Nanobody substitutions against a Sphingomonas PqqD family protein

The target was a PqqD family protein from Sphingomonas sp.

Target sequence: MPLLGRPGTTREGRNRMLALSSRVVRAHEPLSTEVHGETIMMDSQLGRYVNLDGVATAIWRELAEPIDVATLCDRLQARYAGDSETIRRDVLAFAAQLIENGLVRELD

Starting nanobody, numbered sequentially along the chain: QVQLQESGGGLVQAGGSLRLSCAASGSISGGYPLTWYRQAPGKQREWVATMSSPRLIYYASSVEGRFTLSRDNAKNTVYLQMNSLKPEDTAVYYCNLEDDDDDYWGQGTQVTVSS

Structure prediction before any mutation:
Amino acid sequence: MPLLGRPGTTREGRNRMLALSSRVVRAHEPLSTEVHGETIMMDSQLGRYVNLDGVATAIWRELAEPIDVATLCDRLQARYAGDSETIRRDVLAFAAQLIENGLVRELD
Amino acid sequence: QVQLQESGGGLVQAGGSLRLSCAASGSISGGYPLTWYRQAPGKQREWVATMSSPRLIYYASSVEGRFTLSRDNAKNTVYLQMNSLKPEDTAVYYCNLEDDDDDYWGQGTQVTVSS
Repeated sequence: MPLLGRPGTTREGRNRMLALSSRVVRAHEPLSTEVHGETIMMDSQLGRYVNLDGVATAIWRELAEPIDVATLCDRLQARYAGDSETIRRDVLAFAAQLIENGLVRELD
Repeated sequence: QVQLQESGGGLVQAGGSLRLSCAASGSISGGYPLTWYRQAPGKQREWVATMSSPRLIYYASSVEGRFTLSRDNAKNTVYLQMNSLKPEDTAVYYCNLEDDDDDYWGQGTQVTVSS
């Protein structure tokens, strides 16, 4: 579903880019299961099924409780090979994608 | 400029399988999101599945567990594996790519599932 027509704020606050200091959390708790480290979930609010690969599943697990993006990146660096800049860029992009798709929300 | 070409459609009996391909050519910025839609005669186009990224794939409830998206980056091709096909899956299947400001569509491939 498109997110067209979000009202503007005094600044260009809509569709804000996430920062490492941004705090994020699951927007809701869909019914889900894990198979071989990947996630299948039913998003009943949007009437669709969602598949997450292994890295996305690891991120999703961390989002059960509020977490800032920097801490999330640190936890992923402890688990996965990759340089810090690549991990930060990929996590920021993926978290923004999850927010756009209604699975994750940014906390004030 | 991107061109999309669907293939792999055909006639199959209920319970059968088909694999559709969506091959992309030309200059592609990211190749995501890539979406399959289908349209049966006299009906509105229906969303089927979207690969938003390699890590995030969405399926309509009507196809979950039966259809699987995958991608071969070397060939710039996305596949829709369709198993346990039903007569209700009969439609022209289209792939769509949103790439920056542009919205690309293929010409469609017919899938017909007989009972």

All structures and binding effects described here were predicted by computation, and none was measured in a laboratory.

The first step was Tyr58→His in the nanobody's CDR2, and predicted affinity rose. The starting design had no reliable binding pose, whereas the variant settled with His58 packed against target Arg48, Val50 and Asn101, hydrogen-bonding to the arginine and the asparagine. A compact, polar ring appeared to fit this partly polar site, and the variant became the incumbent, the best design so far.

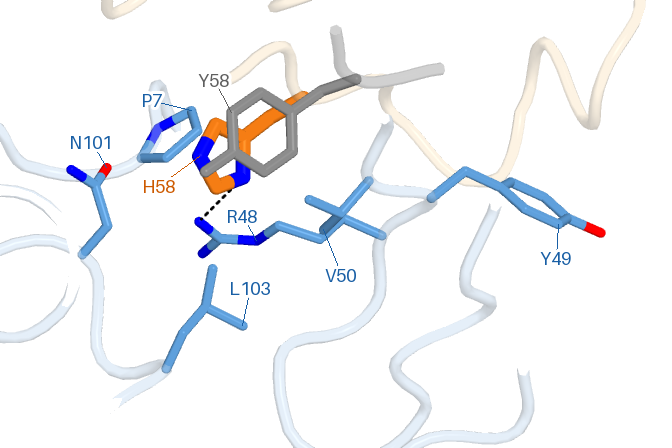
Tyr58→His near target Arg48, Val50 and Asn101, with the old side chain gray, the new one orange and target residues blue. Throughout, dashed lines are the polar contacts of just the one model drawn; the text follows the consensus of the predictions, so the two can differ.

Step 2 combined Arg55→Leu and Ile57→Leu in CDR2, and predicted affinity fell sharply. The binder's Arg55 had formed a salt bridge with target Asp53, while the backbones of positions 55 and 57 had bonded to target Asp53 and Asn51. The variant could not be placed reliably. Leucine cannot form the salt bridge, but the two substitutions were not separated.

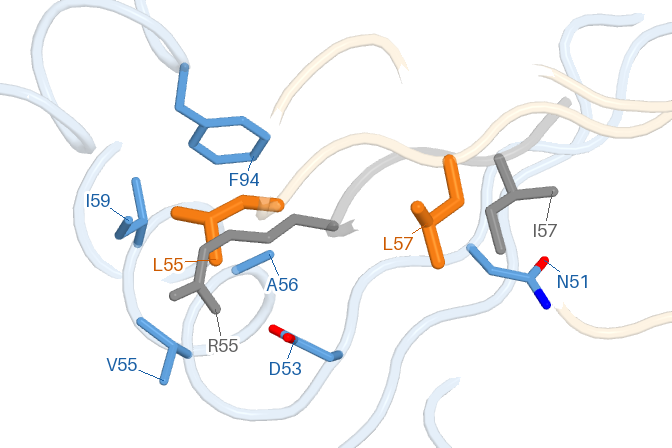
Arg55→Leu and Ile57→Leu near target Asn51, Asp53 and Val55.

With Arg55→Phe alone in step 3, predicted affinity again dropped steeply, and no dependable pose emerged. Phenylalanine could in principle replace the arginine's packing on target Val55 and Phe94, but it offers no polar partner to target Asp53, which probably mattered more.

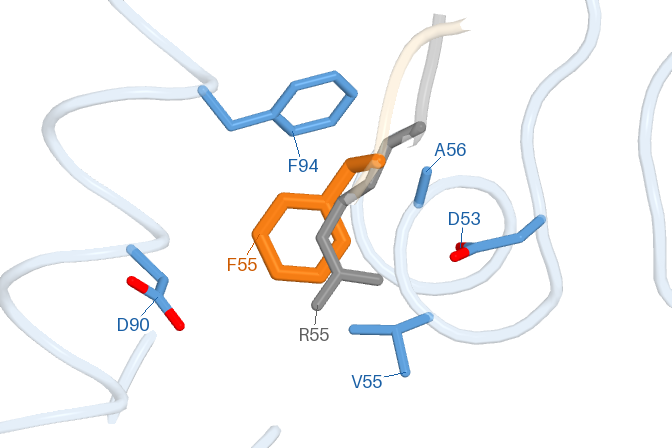
Arg55→Phe near target Asp53, Val55 and Phe94.

Ser53→Tyr, the CDR2 substitution of step 4, brought a large fall in predicted affinity. The serine had hydrogen-bonded to Gln97 on a target helix, and with tyrosine the pose became uncertain. A large, rigid ring may have been difficult to accommodate against that helix.

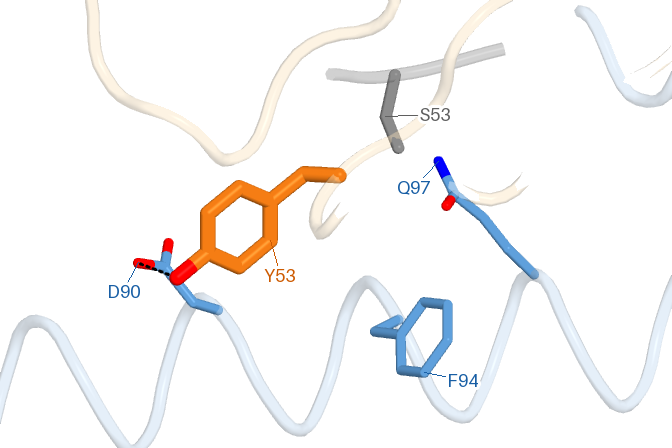
Ser53→Tyr near target Phe94 and Gln97.

Step 5 paired Ser52→Ile with Leu56→Pro, both in CDR2, and predicted affinity fell far below the incumbent's. The binder's Ser52 had made a backbone hydrogen bond with target Gln97, and its Leu56 had rested on target Gln97, Leu98 and Asn101. No clear pose remained. Proline shortens the side chain's reach and constrains the backbone, although the isoleucine may also have contributed.

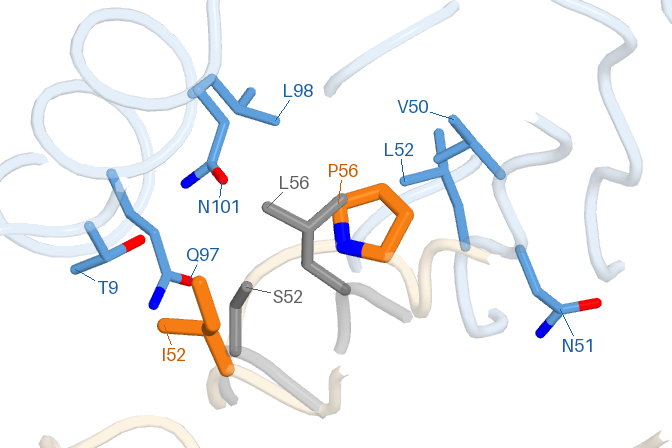
Leu56→Pro and Ser52→Ile, laid onto the earlier design's pose, near target Gln97, Leu98 and Asn101.

Arg55→Lys and Leu56→Val followed in step 6, with another steep fall in predicted affinity. The variant lacked a reliable pose even though charge and hydrophobicity were conserved. Lysine may have engaged target Asp53 less well than arginine, or the shorter valine may have failed to reach target Leu98.

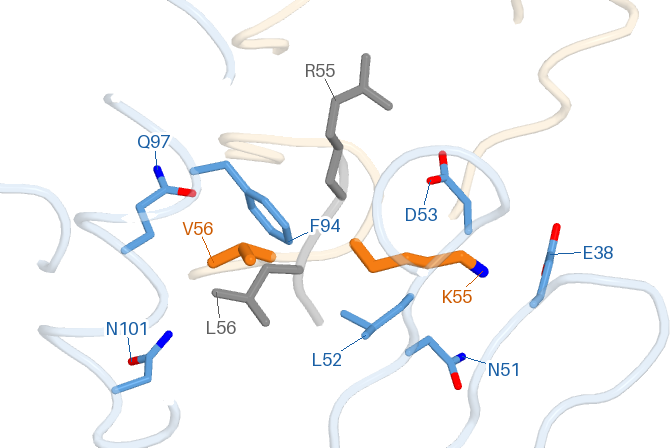
Arg55→Lys and Leu56→Val near target Asp53, Phe94 and Gln97.

Step 7 introduced Ser53→Asn and His58→Phe, and predicted affinity rose substantially. The binder's Asn53 kept the hydrogen bond to target Gln97 and added packing on target Phe94. Phe58 gave up the histidine's hydrogen bonds but extended its packing to target Pro7 and Leu103, suggesting that the site rewarded nonpolar contact. Framework Ser61 also gained a bond to the backbone of target Gly47. Neither substitution could be credited alone, and both entered the incumbent.

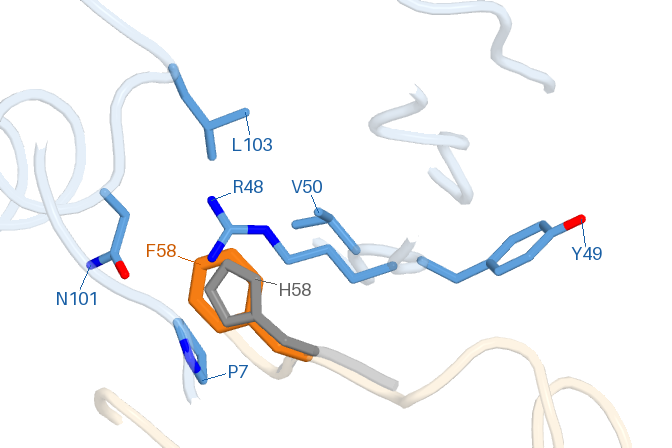
His58→Phe near target Pro7, Arg48, Val50, Asn101 and Leu103.

In step 8, Ile57→Phe together with Asn96→Tyr in CDR3 made predicted affinity fall. Phe57 kept the backbone bond to target Asn51 and added packing there, while binder position 96 made no stable contact with either side chain. However, binder residues 52 and 53 lost their hydrogen bonds to target Gln97, and Arg55 lost its backbone bond to target Asp53. The added bulk may have disturbed the seating of CDR2.

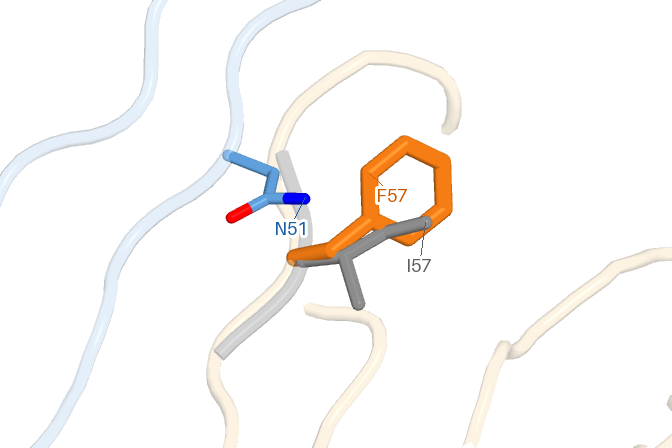
Ile57→Phe beside target Asn51.

Ser52→Asn in step 9 left predicted affinity essentially unchanged. A hydrogen bond to target Asn101 replaced the backbone bond to target Gln97, and the binder's Asn53 stopped packing on target Phe94. The exchange appeared roughly even, and the incumbent was retained.

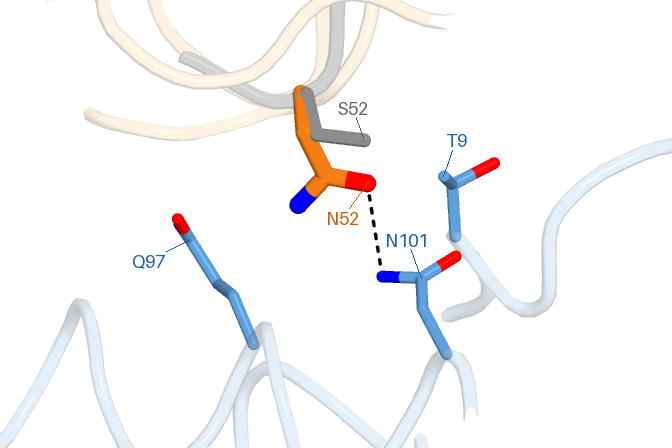
Ser52→Asn near target Gln97 and Asn101.

Step 10 made Arg55→His and Ile57→Lys, and predicted affinity rose. His55 replaced the salt bridge to target Asp53 with a hydrogen bond and preserved the backbone pairing, so a salt bridge was evidently not required. Lys57 kept the backbone bond to target Asn51, while the binder's Ser52 lost its bond to target Gln97. These contacts did not readily explain the gain. The variant became the incumbent.

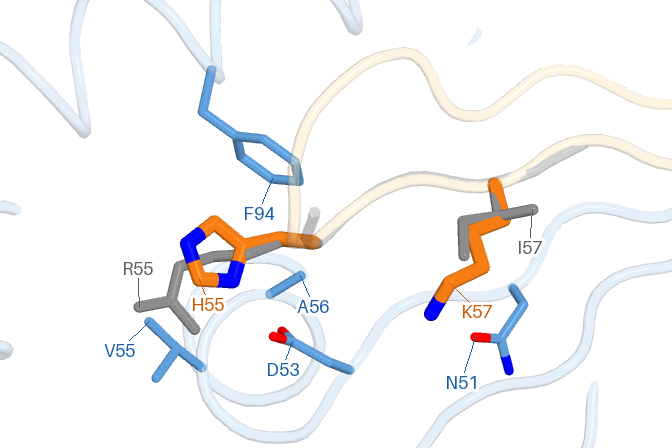
Arg55→His and Ile57→Lys near target Asn51 and Asp53.

Step 11 combined Leu56→Ile, Phe58→Arg and Tyr59→Phe in CDR2 with Asp102→Asn in CDR3. Predicted affinity fell heavily, and the pose was no longer well defined. The binder's Leu56 had packed on target Phe94 and Leu98, Tyr59 had paired with the backbone of target Tyr49, and Asp102 had only grazed target Arg11. Replacing Phe58 with a positive charge beside target Arg48 was one plausible cause among several.

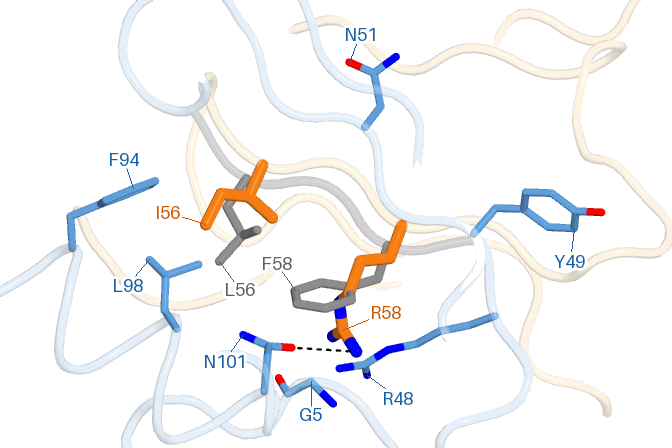
Phe58→Arg and Leu56→Ile near target Arg48, Phe94, Leu98 and Asn101.

Thr50→Ser and His55→Tyr, made together in CDR2 in step 12, produced a large fall in predicted affinity. Ser50 retained little of the threonine's packing on target Pro7. Tyr55 reached target Phe94 and Asp90 but lost both the backbone and side-chain bonds to target Asp53. Framework contacts with target Pro2 and Arg6 also disappeared, and new contacts elsewhere apparently did not compensate.

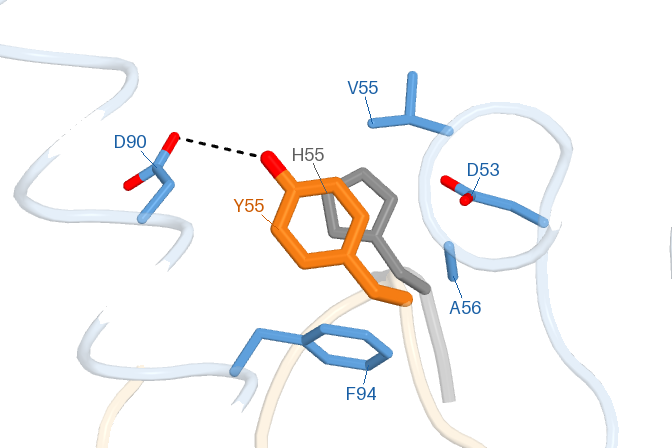
His55→Tyr near target Asp53, Asp90 and Phe94.

After Tyr59→Gly and the CDR3 substitution Glu98→Asp in step 13, predicted affinity held about level, and the incumbent stayed. Gly59 preserved the backbone bond to target Tyr49, consistent with this position acting mainly through its main chain. The shorter Asp98 only brushed target Thr9 and Arg11, which the glutamate had engaged, but it no longer sat close to the like charge of target Glu12.

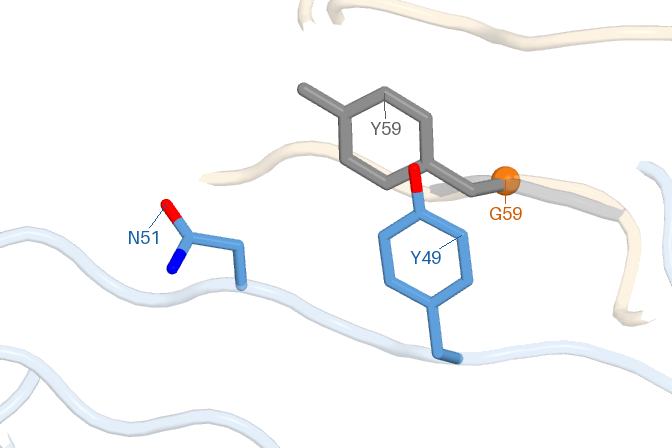
Tyr59→Gly near target Tyr49 and Asn51.

Step 14 was Leu56→Glu, and predicted affinity fell. The glutamate still packed on target Phe94 and Leu98, and it added contact with target Leu52 and a hydrogen bond to target Asn101. The cost of placing a charge among hydrophobic residues probably outweighed these additions.

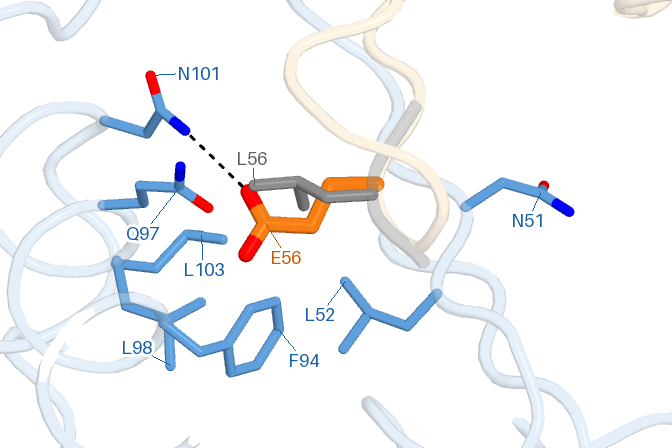
Leu56→Glu near target Leu52, Phe94, Leu98 and Asn101.

Asn53→Met in step 15 made no appreciable difference to predicted affinity and was not kept. The asparagine had by then been only lightly touching target Phe94 and Gln97. Methionine packed on both and on target Ala93, while framework Ser61 lost its packing on target Gly47. A longer, flexible side chain thus seemed tolerated where tyrosine had not been.

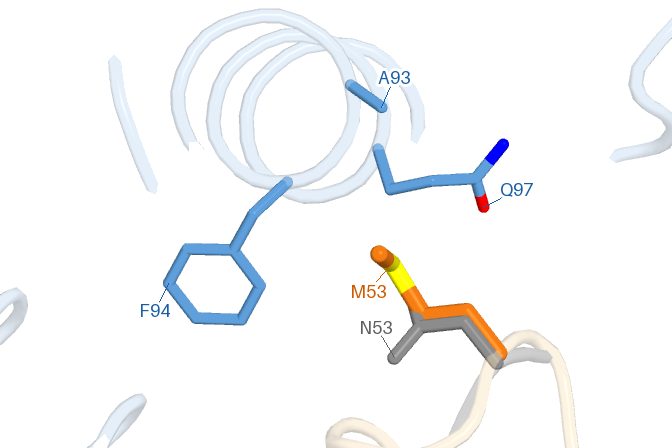
Asn53→Met near target Ala93, Phe94 and Gln97.

Step 16 brought together Thr50→Ser, Phe58→Gln, Glu98→Asp and Asp102→Asn, and predicted affinity fell. The pose shifted, with binder positions 50 and 58 both losing their packing on target Pro7 and framework Tyr37 releasing target Leu3 and Arg6. Gln58 touched target Val50 and bonded to target Asn101 but covered less than the ring had. Asp98 gained a salt bridge to target Arg11, which Asn102 only grazed. Reduced packing was a likely contributor.

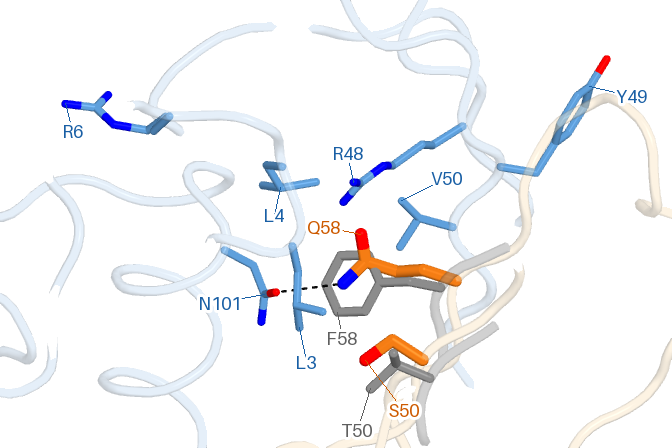
Phe58→Gln and Thr50→Ser near target Leu3, Arg48, Val50 and Asn101.

With Phe58→Tyr and the CDR3 substitution Asp99→Tyr in step 17, predicted affinity fell markedly. Tyr58 packed on the same target residues as phenylalanine, and binder position 99 lost only a faint contact with target Arg11. Framework Gln44, Glu46 and Trp47 all released target Pro2. The local contacts did not account for so large a fall, although a poorly accommodated hydroxyl at position 58 would also fit the first step.

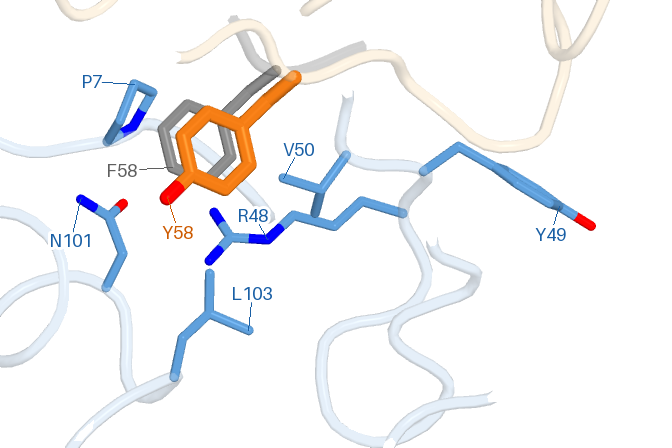
Phe58→Tyr near target Pro7, Arg48, Val50 and Asn101.

Step 18 combined Gly30→Asp and Gly31→Asn in CDR1 with Ser52→Tyr and Pro54→Lys in CDR2, and predicted affinity rose. Where the serine had made only slight contact, Tyr52 packed on target Gln97 and hydrogen-bonded to target Arg6, Glu100 and Asn101. The other new side chains merely brushed the target, making the tyrosine the likeliest contributor, though it was not tested alone. The binder's Glu98 gained a salt bridge to target Arg6. Framework contacts with target Pro2 were lost here too, so losing them was not always decisive. All four substitutions passed into the incumbent.

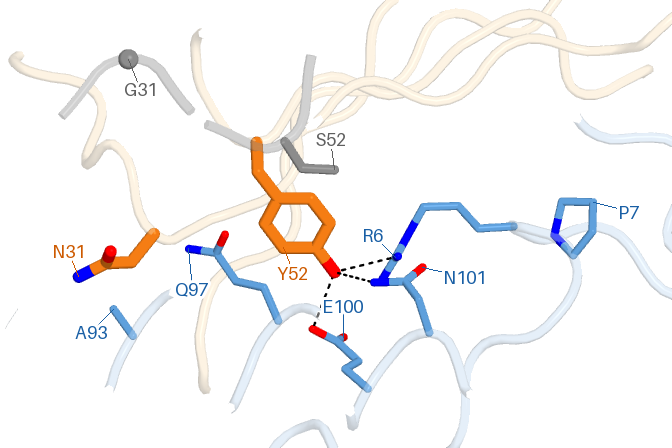
Ser52→Tyr and Gly31→Asn near target Arg6, Ala93, Gln97, Glu100 and Asn101.

Asn53→Tyr with Glu98→Tyr in step 19 led to a sharp fall in predicted affinity. Tyr53 lost the hydrogen bond to target Gln97, echoing step 4. Tyr98 bonded to target Arg11 and packed on target Arg14 but gave up the glutamate's salt bridges to target Arg6 and Arg14. Either substitution could have been responsible.

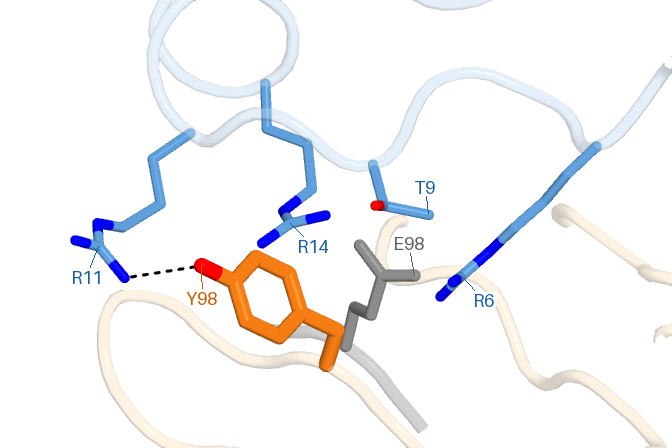
Glu98→Tyr near target Arg6, Arg11 and Arg14.

The best design overall came from step 18, with a confidently modelled interface and a predicted affinity far above that of the starting nanobody. It carried Gly30→Asp, Gly31→Asn, Ser52→Tyr, Ser53→Asn, Pro54→Lys, Arg55→His, Ile57→Lys and Tyr58→Phe.

Final sequence: QVQLQESGGGLVQAGGSLRLSCAASGSISDNYPLTWYRQAPGKQREWVATMYNKHLKFYASSVEGRFTLSRDNAKNTVYLQMNSLKPEDTAVYYCNLEDDDDDYWGQGTQVTVSS

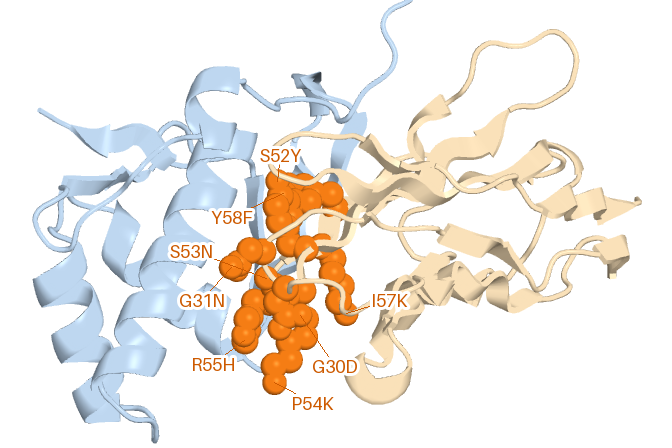
The whole final complex, with the target pale blue, the binder pale orange and side chains that differ from the start shown as orange spheres.

The predictions favored an interface carried mainly by CDR2 and the adjoining framework, with the backbones of binder residues 55, 57, 59 and 61 paired to target Asp53, Asn51, Tyr49 and Gly47. Binder position 55 did best with histidine or arginine engaging target Asp53. Position 56 favored leucine against target Phe94 and Leu98, and position 58 favored phenylalanine against target Arg48, Val50, Asn101 and Leu103. The best design also used a tyrosine at 52 to reach polar partners on the target, a small hydrogen-bonding residue at 53 facing target Gln97, and an acidic residue at 98 for target Arg6 and Arg14.

The clearest things to avoid, each disfavored as a single substitution, were tyrosine at binder position 53, phenylalanine at 55 and glutamate at 56. Serine at 50, other replacements of Leu56 and tyrosine at 55 or 58 were also associated with lower predicted affinity, mostly in combination with other changes. Throughout, the predictions favored keeping the backbone pairing and its hydrophobic neighbors intact over simply adding contacts.